Client: The target is Inhibitor I66 domain containing protein from Pleosporineae, possibly just one domain of it: MSENMDSLPKPFTIEIDGNPISKIDAVPEGREQAKIGSEPAVFELKNGRLQCDGHILARAMLEDRSLLPKRVYWYPAGTTEQTQDVTASKHGEEYRLHFSNCPLTAKEEGVFAEMLDRDDHSKVVLKMQ

The starting antibody Fv, numbered sequentially along each chain, is: VH: QVQLQESGPGLVKPSQTLSLTCSFSGFSLSTLYVEVGWIRQPSGKGLEWLAHIHSYIPNLYNPSLKSRLTISKDTSKNQVSLKITSVTAADTAVYFCARRDLDELTIDSWGQGTLVTVSS VL: DIQMTQSTSSLSASVGDRVTITCRASQSILTAVNWYQQKPGKAVKLLIYWASNLHSGVPSRFSGSGSGTDYTLTISSLQQEDFATYFCQQAYGDSLTFGQGTKLEIK

Here is the predicted structure of the unmutated complex.
């Protein structure tokens, strides 16, 4: 297993337990929580920024201090100080994403970063394009 | 519709304990991404945060007042209470109950406030 | 604790004026600043969060800006209903602290 990477060579879609993270047409003022859905977003990871059509997918830089799952948000293009970077690692032939050392999960269609070390983590699959 | 309403004694004598109750509707403390707390405002002065309570996070208190503050909850009644011990005239203020949104870290709903006067 | 300073306690202005209210933090707070409006007899209202984001239902004449330690709230064309007291608040640290408030009065 290699060190964490801040970039991946090809675009990809992200599935959580078989359901893709859906694309978003426009990010409202501020941010909007990402959701799973039927129209897959196509992402690029470059320099720690996970992007689809310029919109950034990230955890907030400022979060509550609990171990509650942290919502993963879409941010408008150009957002800088309000987002945490995303990294990836290679595990065999597959890539895994790390949202500040946390894997993704989905709850009631919302995308979250899981804060707990669970035995039954969601299966997250990157489908390279 | 989120609403919060404060209830307090109006008048408290020095050295006694001030007790406040917040009753709220339109959400529950079982909602994971909210807190309920207390902010006060002495007449003609600014806002001073006192405490917040959450279902699963330890209570958070203003460090300068922590030794005198106790926040508690009754989830089934949608109520949060605050006690301030050993009150003085400096504790005379309007006391607000408020909801904090943990996703945006904002105080997004406030009660109307209740005046408490500390006087002999 | 992170101190928030609103150096102007009171400001007089006329309807139609552009008004700017400033707030300074004692350390860099990474745009974690919220702005609130207080009117007598009314509940306090959230206006702006994260320095520049307009809360739902707030008129577009309100805007916020800033970074690091220096933040501003701007009302582009003052309306009669905008006469109130305005508070900044930092959301960066564990403790919540407010500026002293700036009372906006009709000239």
């Amino acid at each position: 297993m290699s060190e964490n990477m801040d970039s991946l060579p090809k675009p990809f879609t992200i599935e959580i337990d078989g359901n893709p993270i859906s694309k978003i047409d426009a990010v409202p003022e501020g941010r909007e929580q990402a959701k799973i859905g039927s129209e897959p977003a196509v992402f690029e990871l470059k320099n720690g920024r996970l992007q689809c059509d310029g919109h950034i997918l990230a955890r907030a830089m400022l979060e509550d201090r609990s171990l509650l799952p942290k919502r993963v948000y879409w941010y408008p293009a150009g957002t800088t100080e309000q987002t945490q970077d995303v990294t990836a690692s290679k595990h065999g032939e597959e890539y895994r994403l790390h949202f500040s050392n946390c894997p993704l999960t989905a709850k009631e269609e919302g995308v979250f970063a899981e804060m707990l070390d669970r035995d039954d983590h969601s299966k997250v699959v990157l489908k390279m394009q | 519709q989120v609403q919060l309403q404060e209830s307090g004694p109006g008048l408290v004598k020095p050295s006694q304990t001030l007790s406040l109750t917040c009753s709220f509707s339109g959400f529950s403390l079982s909602t994971l991404y909210v807190e309920v707390g207390w902010i006060r405002q002495p007449s003609g002065k600014g806002l001073e945060w006192l405490a917040h309570i959450h279902s699963y996070i330890p209570n958070l208190y203003n460090p300068s007042l922590k030794s005198r503050l106790t926040i508690s909850k009754d989830t089934s009644k949608n109520q949060v209470s605050l006690k301030i011990t050993s009150v003085t005239a400096a504790d005379t203020a309007v006391y607000f109950c408020a909801r904090r949104d943990l996703d945006e870290l904002t105080i997004d709903s406030w009660g109307q406030g209740t005046l408490v006067t500390v006087s002999s | 604790d992170i101190q928030m300073t609103q150096s102007t306690s009171s400001l007089s202005a006329s309807v139609g004026d552009r008004v700017t209210i400033t707030c300074r933090a004692s350390q860099s707070i990474l745009t974690a600043v919220n702005w609130y409006q207080q009117k007598p007899g009314k509940a306090v209202k959230l206006l702006i969060y994260w320095a520049s984001n307009l809360h739902s239902g707030v008129p577009s004449r309100f805007s916020g800006s800033g970074s690091g330690t220096d933040y501003t709230l701007t009302i582009s064309s003052l309306q009669q209903e905008d006469f109130a007291t305005y508070f900044c608040q930092q959301a960066y640290g564990d403790s919540l602290t407010f500026g002293q408030g700036t009372k906006l009065e009709i000239k």

Consultant: All the structures and outcomes here are computed predictions, and none has been confirmed by experiment.

Client: The first trial is heavy-chain L32→M/Y33→I/I57→S. What happens?

Consultant: These residues lie in CDR-H1 and CDR-H2, with unknown contacts because the starting design has no reliable placement on the target. The variant ranks worse, so the start remains the template, meaning the best design so far. Its placement is also uncertain, and no single replacement can be blamed.

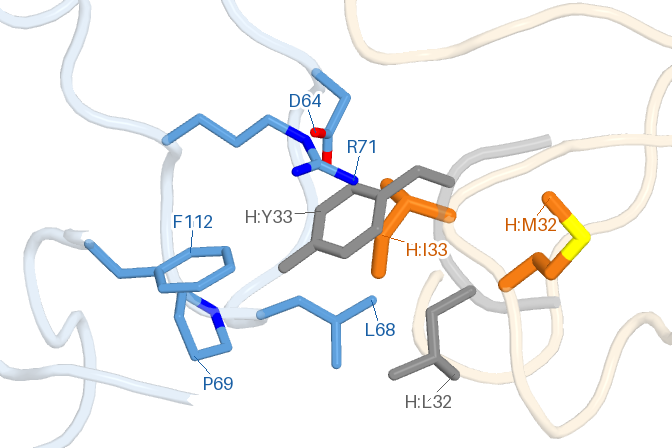
Heavy-chain L32→M/Y33→I near target D64, L68, P69, R71 and F112, with old side chains gray, new ones orange and target residues blue. Here and below, any dashes link polar atoms that lie close in one sampled model; a bond that most other predictions lack is treated as absent in the text.

Client: What about heavy-chain L105→Y?

Consultant: This CDR-H3 leucine has no assignable partners in the template. The replacement gives a predicted loss. Tyrosine is bulkier and more polar, but without a dependable pose the cause stays open.

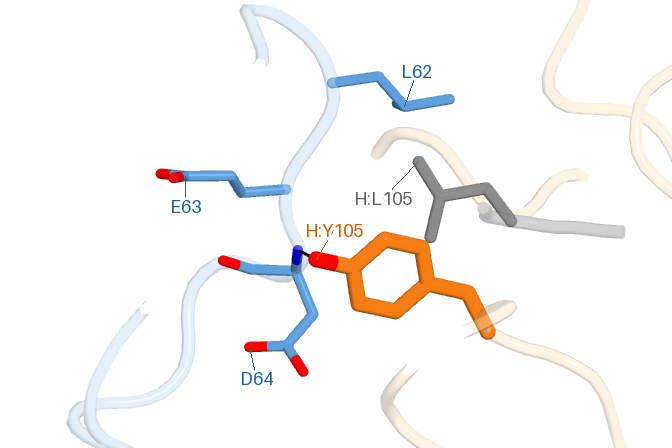
Heavy-chain L105→Y with target L62, E63 and D64.

Client: And heavy-chain D103→S with light-chain Y49→K/L54→P?

Consultant: The sites are in CDR-H3, the light-chain framework and CDR-L2, again with unknown contacts. This design scores below the template and is still not reliably placed. Losing an acid, trading a ring for a positive charge or constraining the backbone could each contribute.

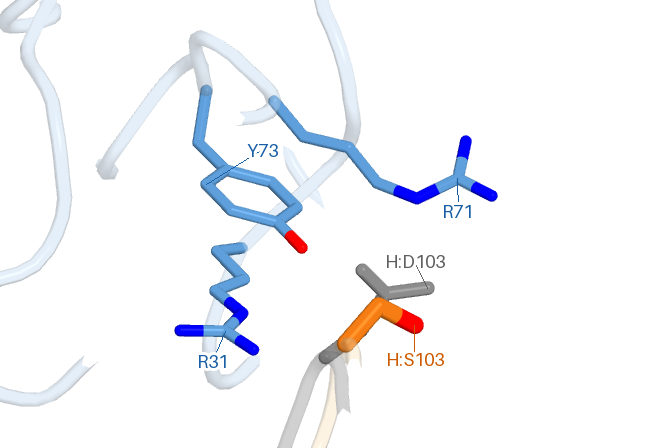
Heavy-chain D103→S with target R31, R71 and Y73.

Client: How does heavy-chain L105→Y fare alongside light-chain T31→H/D94→W?

Consultant: That puts aromatic rings into CDR-H3, CDR-L1 and CDR-L3, at positions whose partners are unresolved. The result is expected to be a weaker binder. No trustworthy pose emerges to explain why.

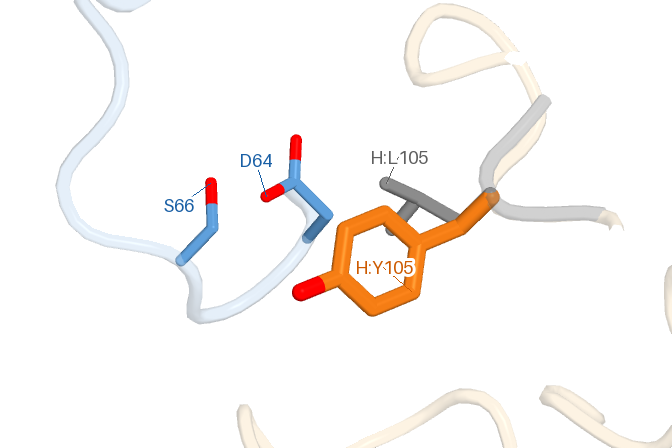
Heavy-chain L105→Y with target D64 and S66, the old binder laid onto the new pose.

Client: What does light-chain N53→R do?

Consultant: It replaces a short, neutral CDR-L2 residue that has no established contacts. The predicted gain is large, and this becomes the template. The complex now has a well-defined pose, in which light-chain R53 rests against target G30 and hydrogen-bonds to target Q82. Arginine's reach and hydrogen-bond donors may help settle the antibody there.

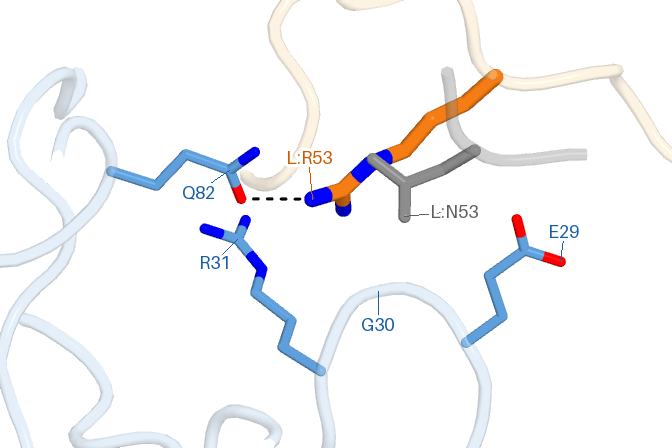
Light-chain N53→R with target E29, G30, R31 and Q82.

Client: How about heavy-chain L32→K/I57→T/D103→Y?

Consultant: In the template, heavy-chain L32 grazes target L68, and heavy-chain I57 lies against target S66. Heavy-chain D103 presses against target R71, forms a salt bridge with it, and makes a backbone hydrogen bond to target R31. The variant ranks far worse and loses its defined pose. Removing the acid beside an arginine is a plausible cause, though the two lost hydrophobic side chains could matter too.

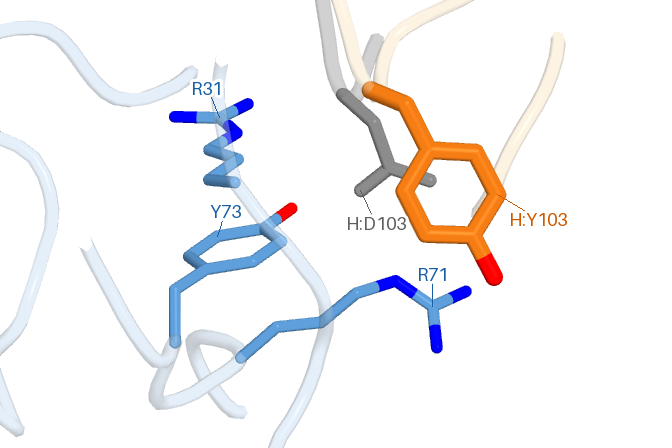
Heavy-chain D103→Y with target R31, R71 and Y73, the variant laid onto the template's pose.

Client: And heavy-chain D103→E by itself?

Consultant: This lengthens the residue facing target R31 and R71 by one carbon and keeps its charge. It scores below the template. The local contacts all survive, while target R65 gains a salt bridge with heavy-chain E35, touches heavy-chain I57 and comes near the like-charged heavy-chain R100. Aspartate's shorter reach may fit better, but the contacts do not clearly explain the loss.

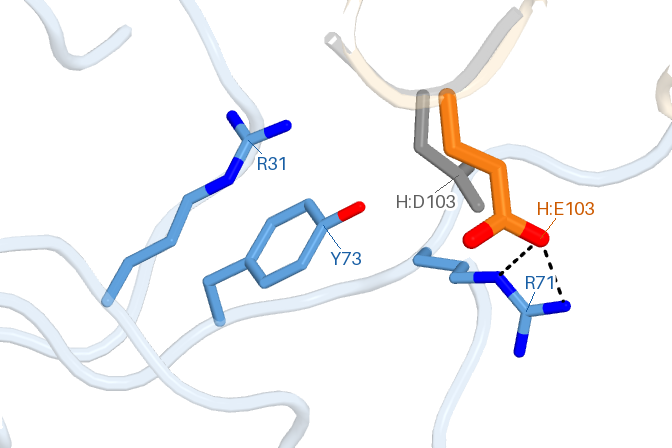
Heavy-chain D103→E with target R31, R71 and Y73.

Client: What comes of light-chain Y92→F?

Consultant: This CDR-L3 tyrosine sits against target L62. The ranking is essentially unchanged, and the template stays. Phenylalanine keeps the same contact, suggesting that the hydroxyl adds little beside a nonpolar leucine.

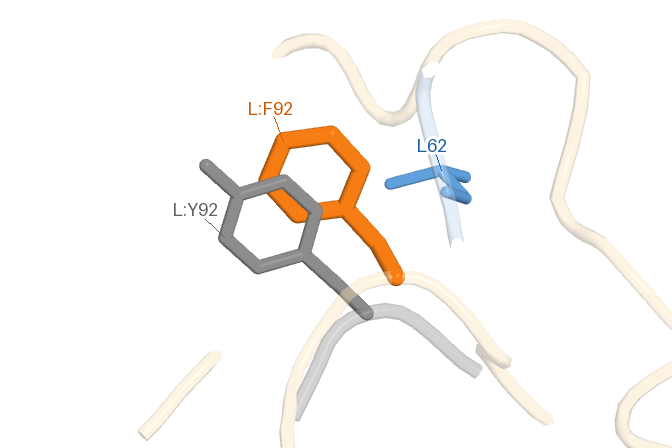
Light-chain Y92→F with target L62.

Client: What about heavy-chain L102→P?

Consultant: The leucine, in CDR-H3, leans on target D64. With proline the modelled interface deteriorates sharply, and the placement becomes uncertain. Proline shortens the side chain's reach and restricts the backbone, so lost packing or a distorted loop could be responsible.

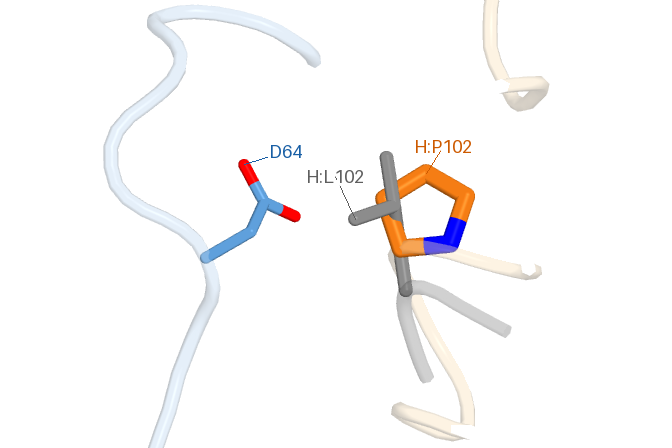
Heavy-chain L102→P with target D64.

Client: And light-chain G93→D?

Consultant: This CDR-L3 glycine has no consistent contact with the target. The variant ranks better and becomes the template. The aspartate has no steady partner either, but target R65 now forms a salt bridge with heavy-chain E35, touches heavy-chain I57 and approaches heavy-chain R100. Those same changes accompany a loss with heavy-chain D103→E, so they cannot alone explain the gain. Replacing a flexible glycine may steady the loop.

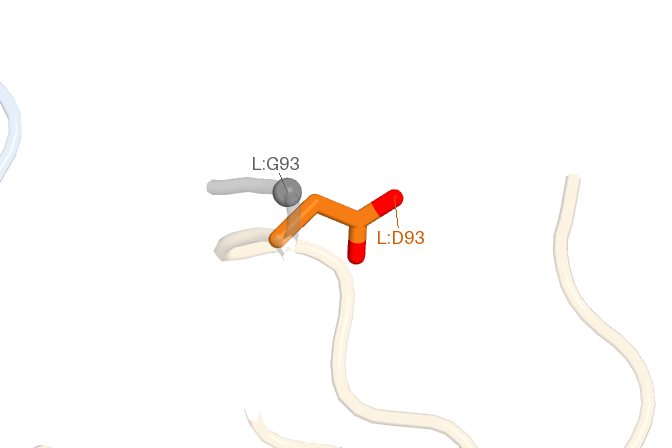
Light-chain G93→D, with no target residue close enough to be drawn.

Client: How does heavy-chain L102→N turn out?

Consultant: Here the leucine against target D64 gives way to a polar residue of similar size. The design is expected to be a much weaker binder, and its pose is no longer dependable. Since asparagine lacks proline's backbone restriction, the simplest reading of both trials is that leucine's hydrophobic shape matters, even beside an acidic target residue.

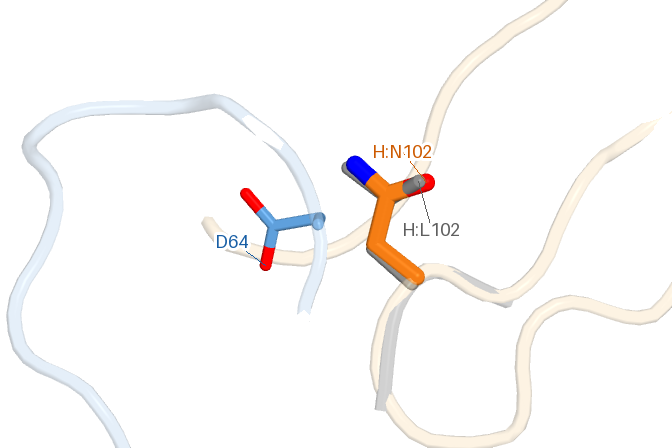
Heavy-chain L102→N with target D64.

Client: What happens with heavy-chain E35→Q and light-chain V33→L/R53→K?

Consultant: Heavy-chain E35, in CDR-H1, has the salt bridge to target R65. Light-chain V33, in CDR-L1, has no regular target contact, and light-chain R53 rests on target G30. The modelled interface improves greatly, and all three replacements enter the template.

Neither heavy-chain Q35 nor light-chain L33 steadily touches the target, and light-chain K53 only brushes target G30. Elsewhere, heavy-chain H54, Y56 and I57 close around target L68, while target R65 leaves heavy-chain I57, L60 and R100. Better burial of that leucine and less repulsion between the arginines may outweigh the lost salt bridge, but no one replacement can take the credit.

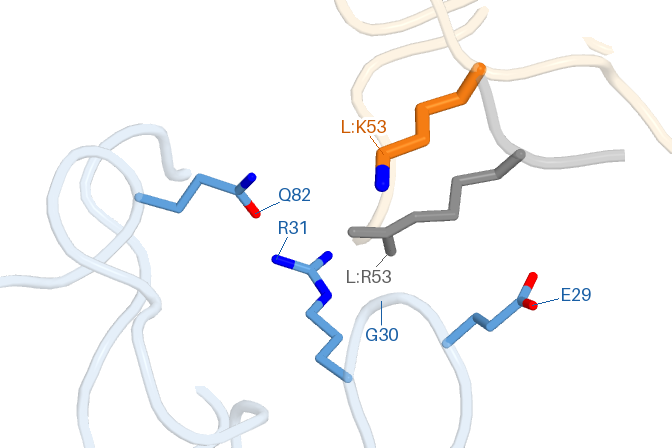
Light-chain R53→K with target E29, G30, R31 and Q82.

Client: And heavy-chain L32→Q with light-chain L30→W/Y92→Q?

Consultant: Heavy-chain L32 now sits against target L68, and light-chain L30, in CDR-L1, skims target L62. Light-chain Y92 contacts that same L62 and makes a backbone hydrogen bond to target R65. The predicted loss is large, with no reliable pose remaining. Polar glutamines may cover the target's leucines poorly, or tryptophan may crowd the edge; this trial cannot separate them.

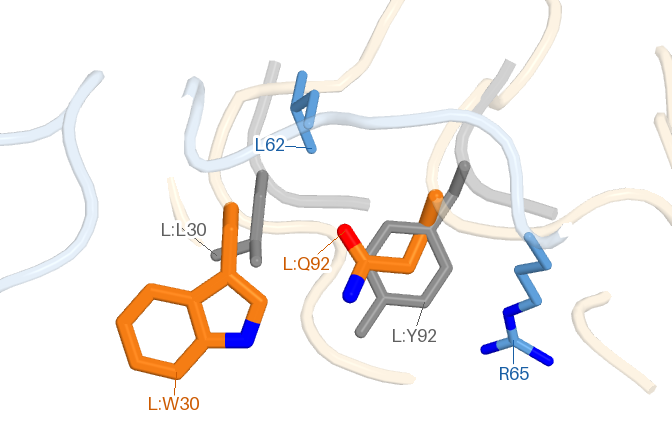
Light-chain L30→W/Y92→Q with target L62 and R65.

Client: What about heavy-chain H54→F/D103→G with light-chain D93→E?

Consultant: Heavy-chain H54, in CDR-H2, touches target L68, heavy-chain D103 engages target R31 and R71, and light-chain D93 now lies against target R65. The variant scores far below the template and cannot be placed with confidence. Glycine cannot form the salt bridge and may loosen CDR-H3. That fits the other losses on replacing this aspartate, although the accompanying replacements may contribute.

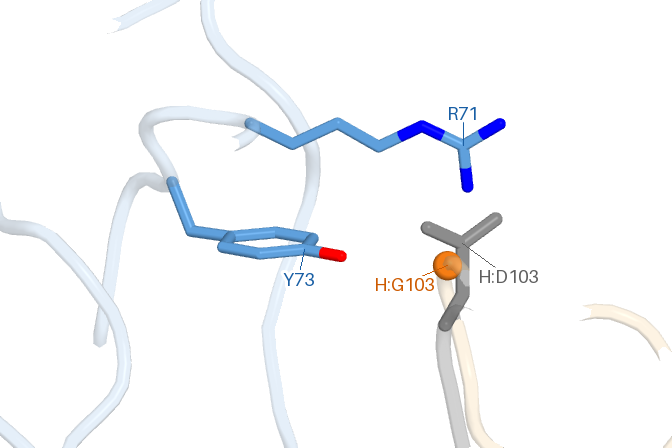
Heavy-chain D103→G with target R71 and Y73.

Client: How does light-chain Y92→L compare?

Consultant: The tyrosine offers packing against target L62 and the backbone hydrogen bond to target R65. Leucine ranks about level, so the template is kept. The hydrogen bond persists and the packing goes, while light-chain W50 gains contact with target R31. The ring seems dispensable, perhaps because the backbone bond does not need it or the new contact compensates.

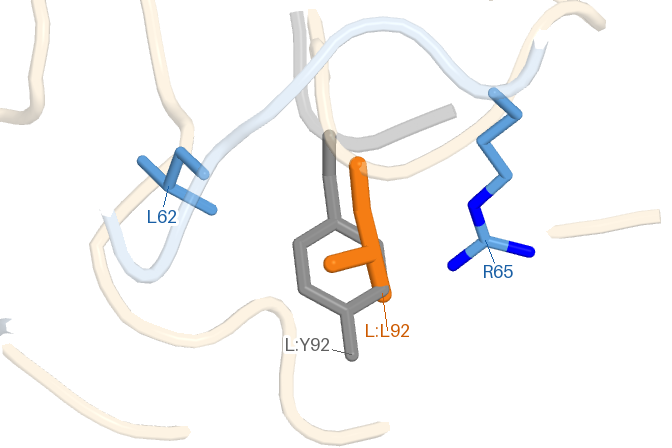
Light-chain Y92→L with target L62 and R65.

Client: And light-chain D93→L?

Consultant: The aspartate rests against target R65. Replacing it makes no appreciable difference to the prediction, and the template stands. Leucine only grazes that arginine, which light-chain D94 now contacts, and light-chain W50 shifts from target L62 to target R31. A negative charge therefore appears unnecessary here, consistent with the earlier gain coming from the removal of glycine.

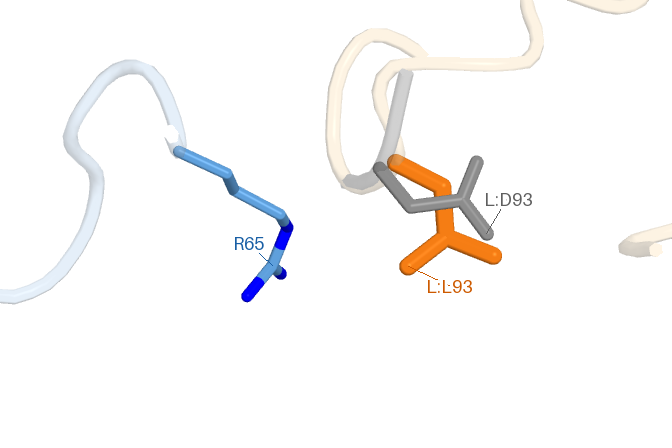
Light-chain D93→L with target R65.

Client: Which design is best overall?

Consultant: The one carrying heavy-chain E35→Q and light-chain V33→L/N53→K/G93→D. It ranks far better than the start and has a confidently modelled interface: VH: QVQLQESGPGLVKPSQTLSLTCSFSGFSLSTLYVQVGWIRQPSGKGLEWLAHIHSYIPNLYNPSLKSRLTISKDTSKNQVSLKITSVTAADTAVYFCARRDLDELTIDSWGQGTLVTVSS VL: DIQMTQSTSSLSASVGDRVTITCRASQSILTALNWYQQKPGKAVKLLIYWASKLHSGVPSRFSGSGSGTDYTLTISSLQQEDFATYFCQQAYDDSLTFGQGTKLEIK

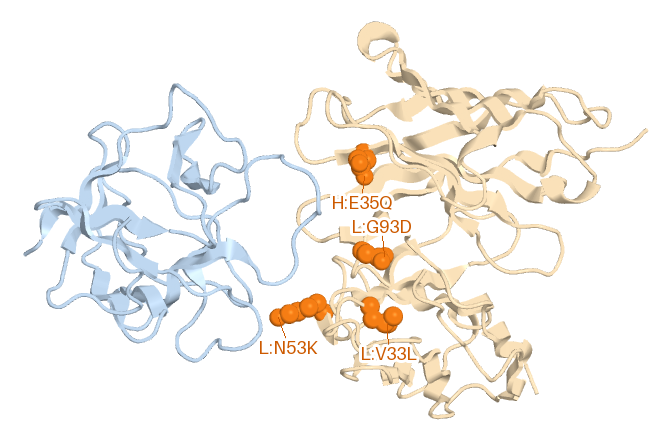
The whole final complex, with the target pale blue, the binder pale orange and side chains that differ from the start as orange spheres.

Client: What does this target want from a binder?

Consultant: The predictions favor hydrophobic and aromatic cover for the target loop running from L62 to P69. Heavy-chain L32, Y33, H54, Y56 and I57 surround target L68. Heavy-chain Y33 also contacts target R71 and F112 and hydrogen-bonds to the backbone of target P69. Heavy-chain L102 and L105 cover target D64, and the latter joins light-chain W50 and Y92 at target L62.

They also favor acids in CDR-H3: heavy-chain D103 pairs with target R71, where even glutamate ranks worse, and heavy-chain E104, never varied, pairs with target R31. Target R65 needs no salt bridge in the best design. A long, basic residue at light-chain 53 features in both large predicted gains, while lysine there, heavy-chain Q35 and light-chain L33 are supported only as a set. Light-chain 92 tolerates phenylalanine or leucine, and light-chain 93 does about as well with leucine as with aspartate.

The predictions argue against replacing heavy-chain D103 or putting proline or asparagine at heavy-chain 102. More tentatively, they disfavor tyrosine at heavy-chain 105, tried only without a reliable pose, and polar replacements around target L62 and L68, tried only in combinations.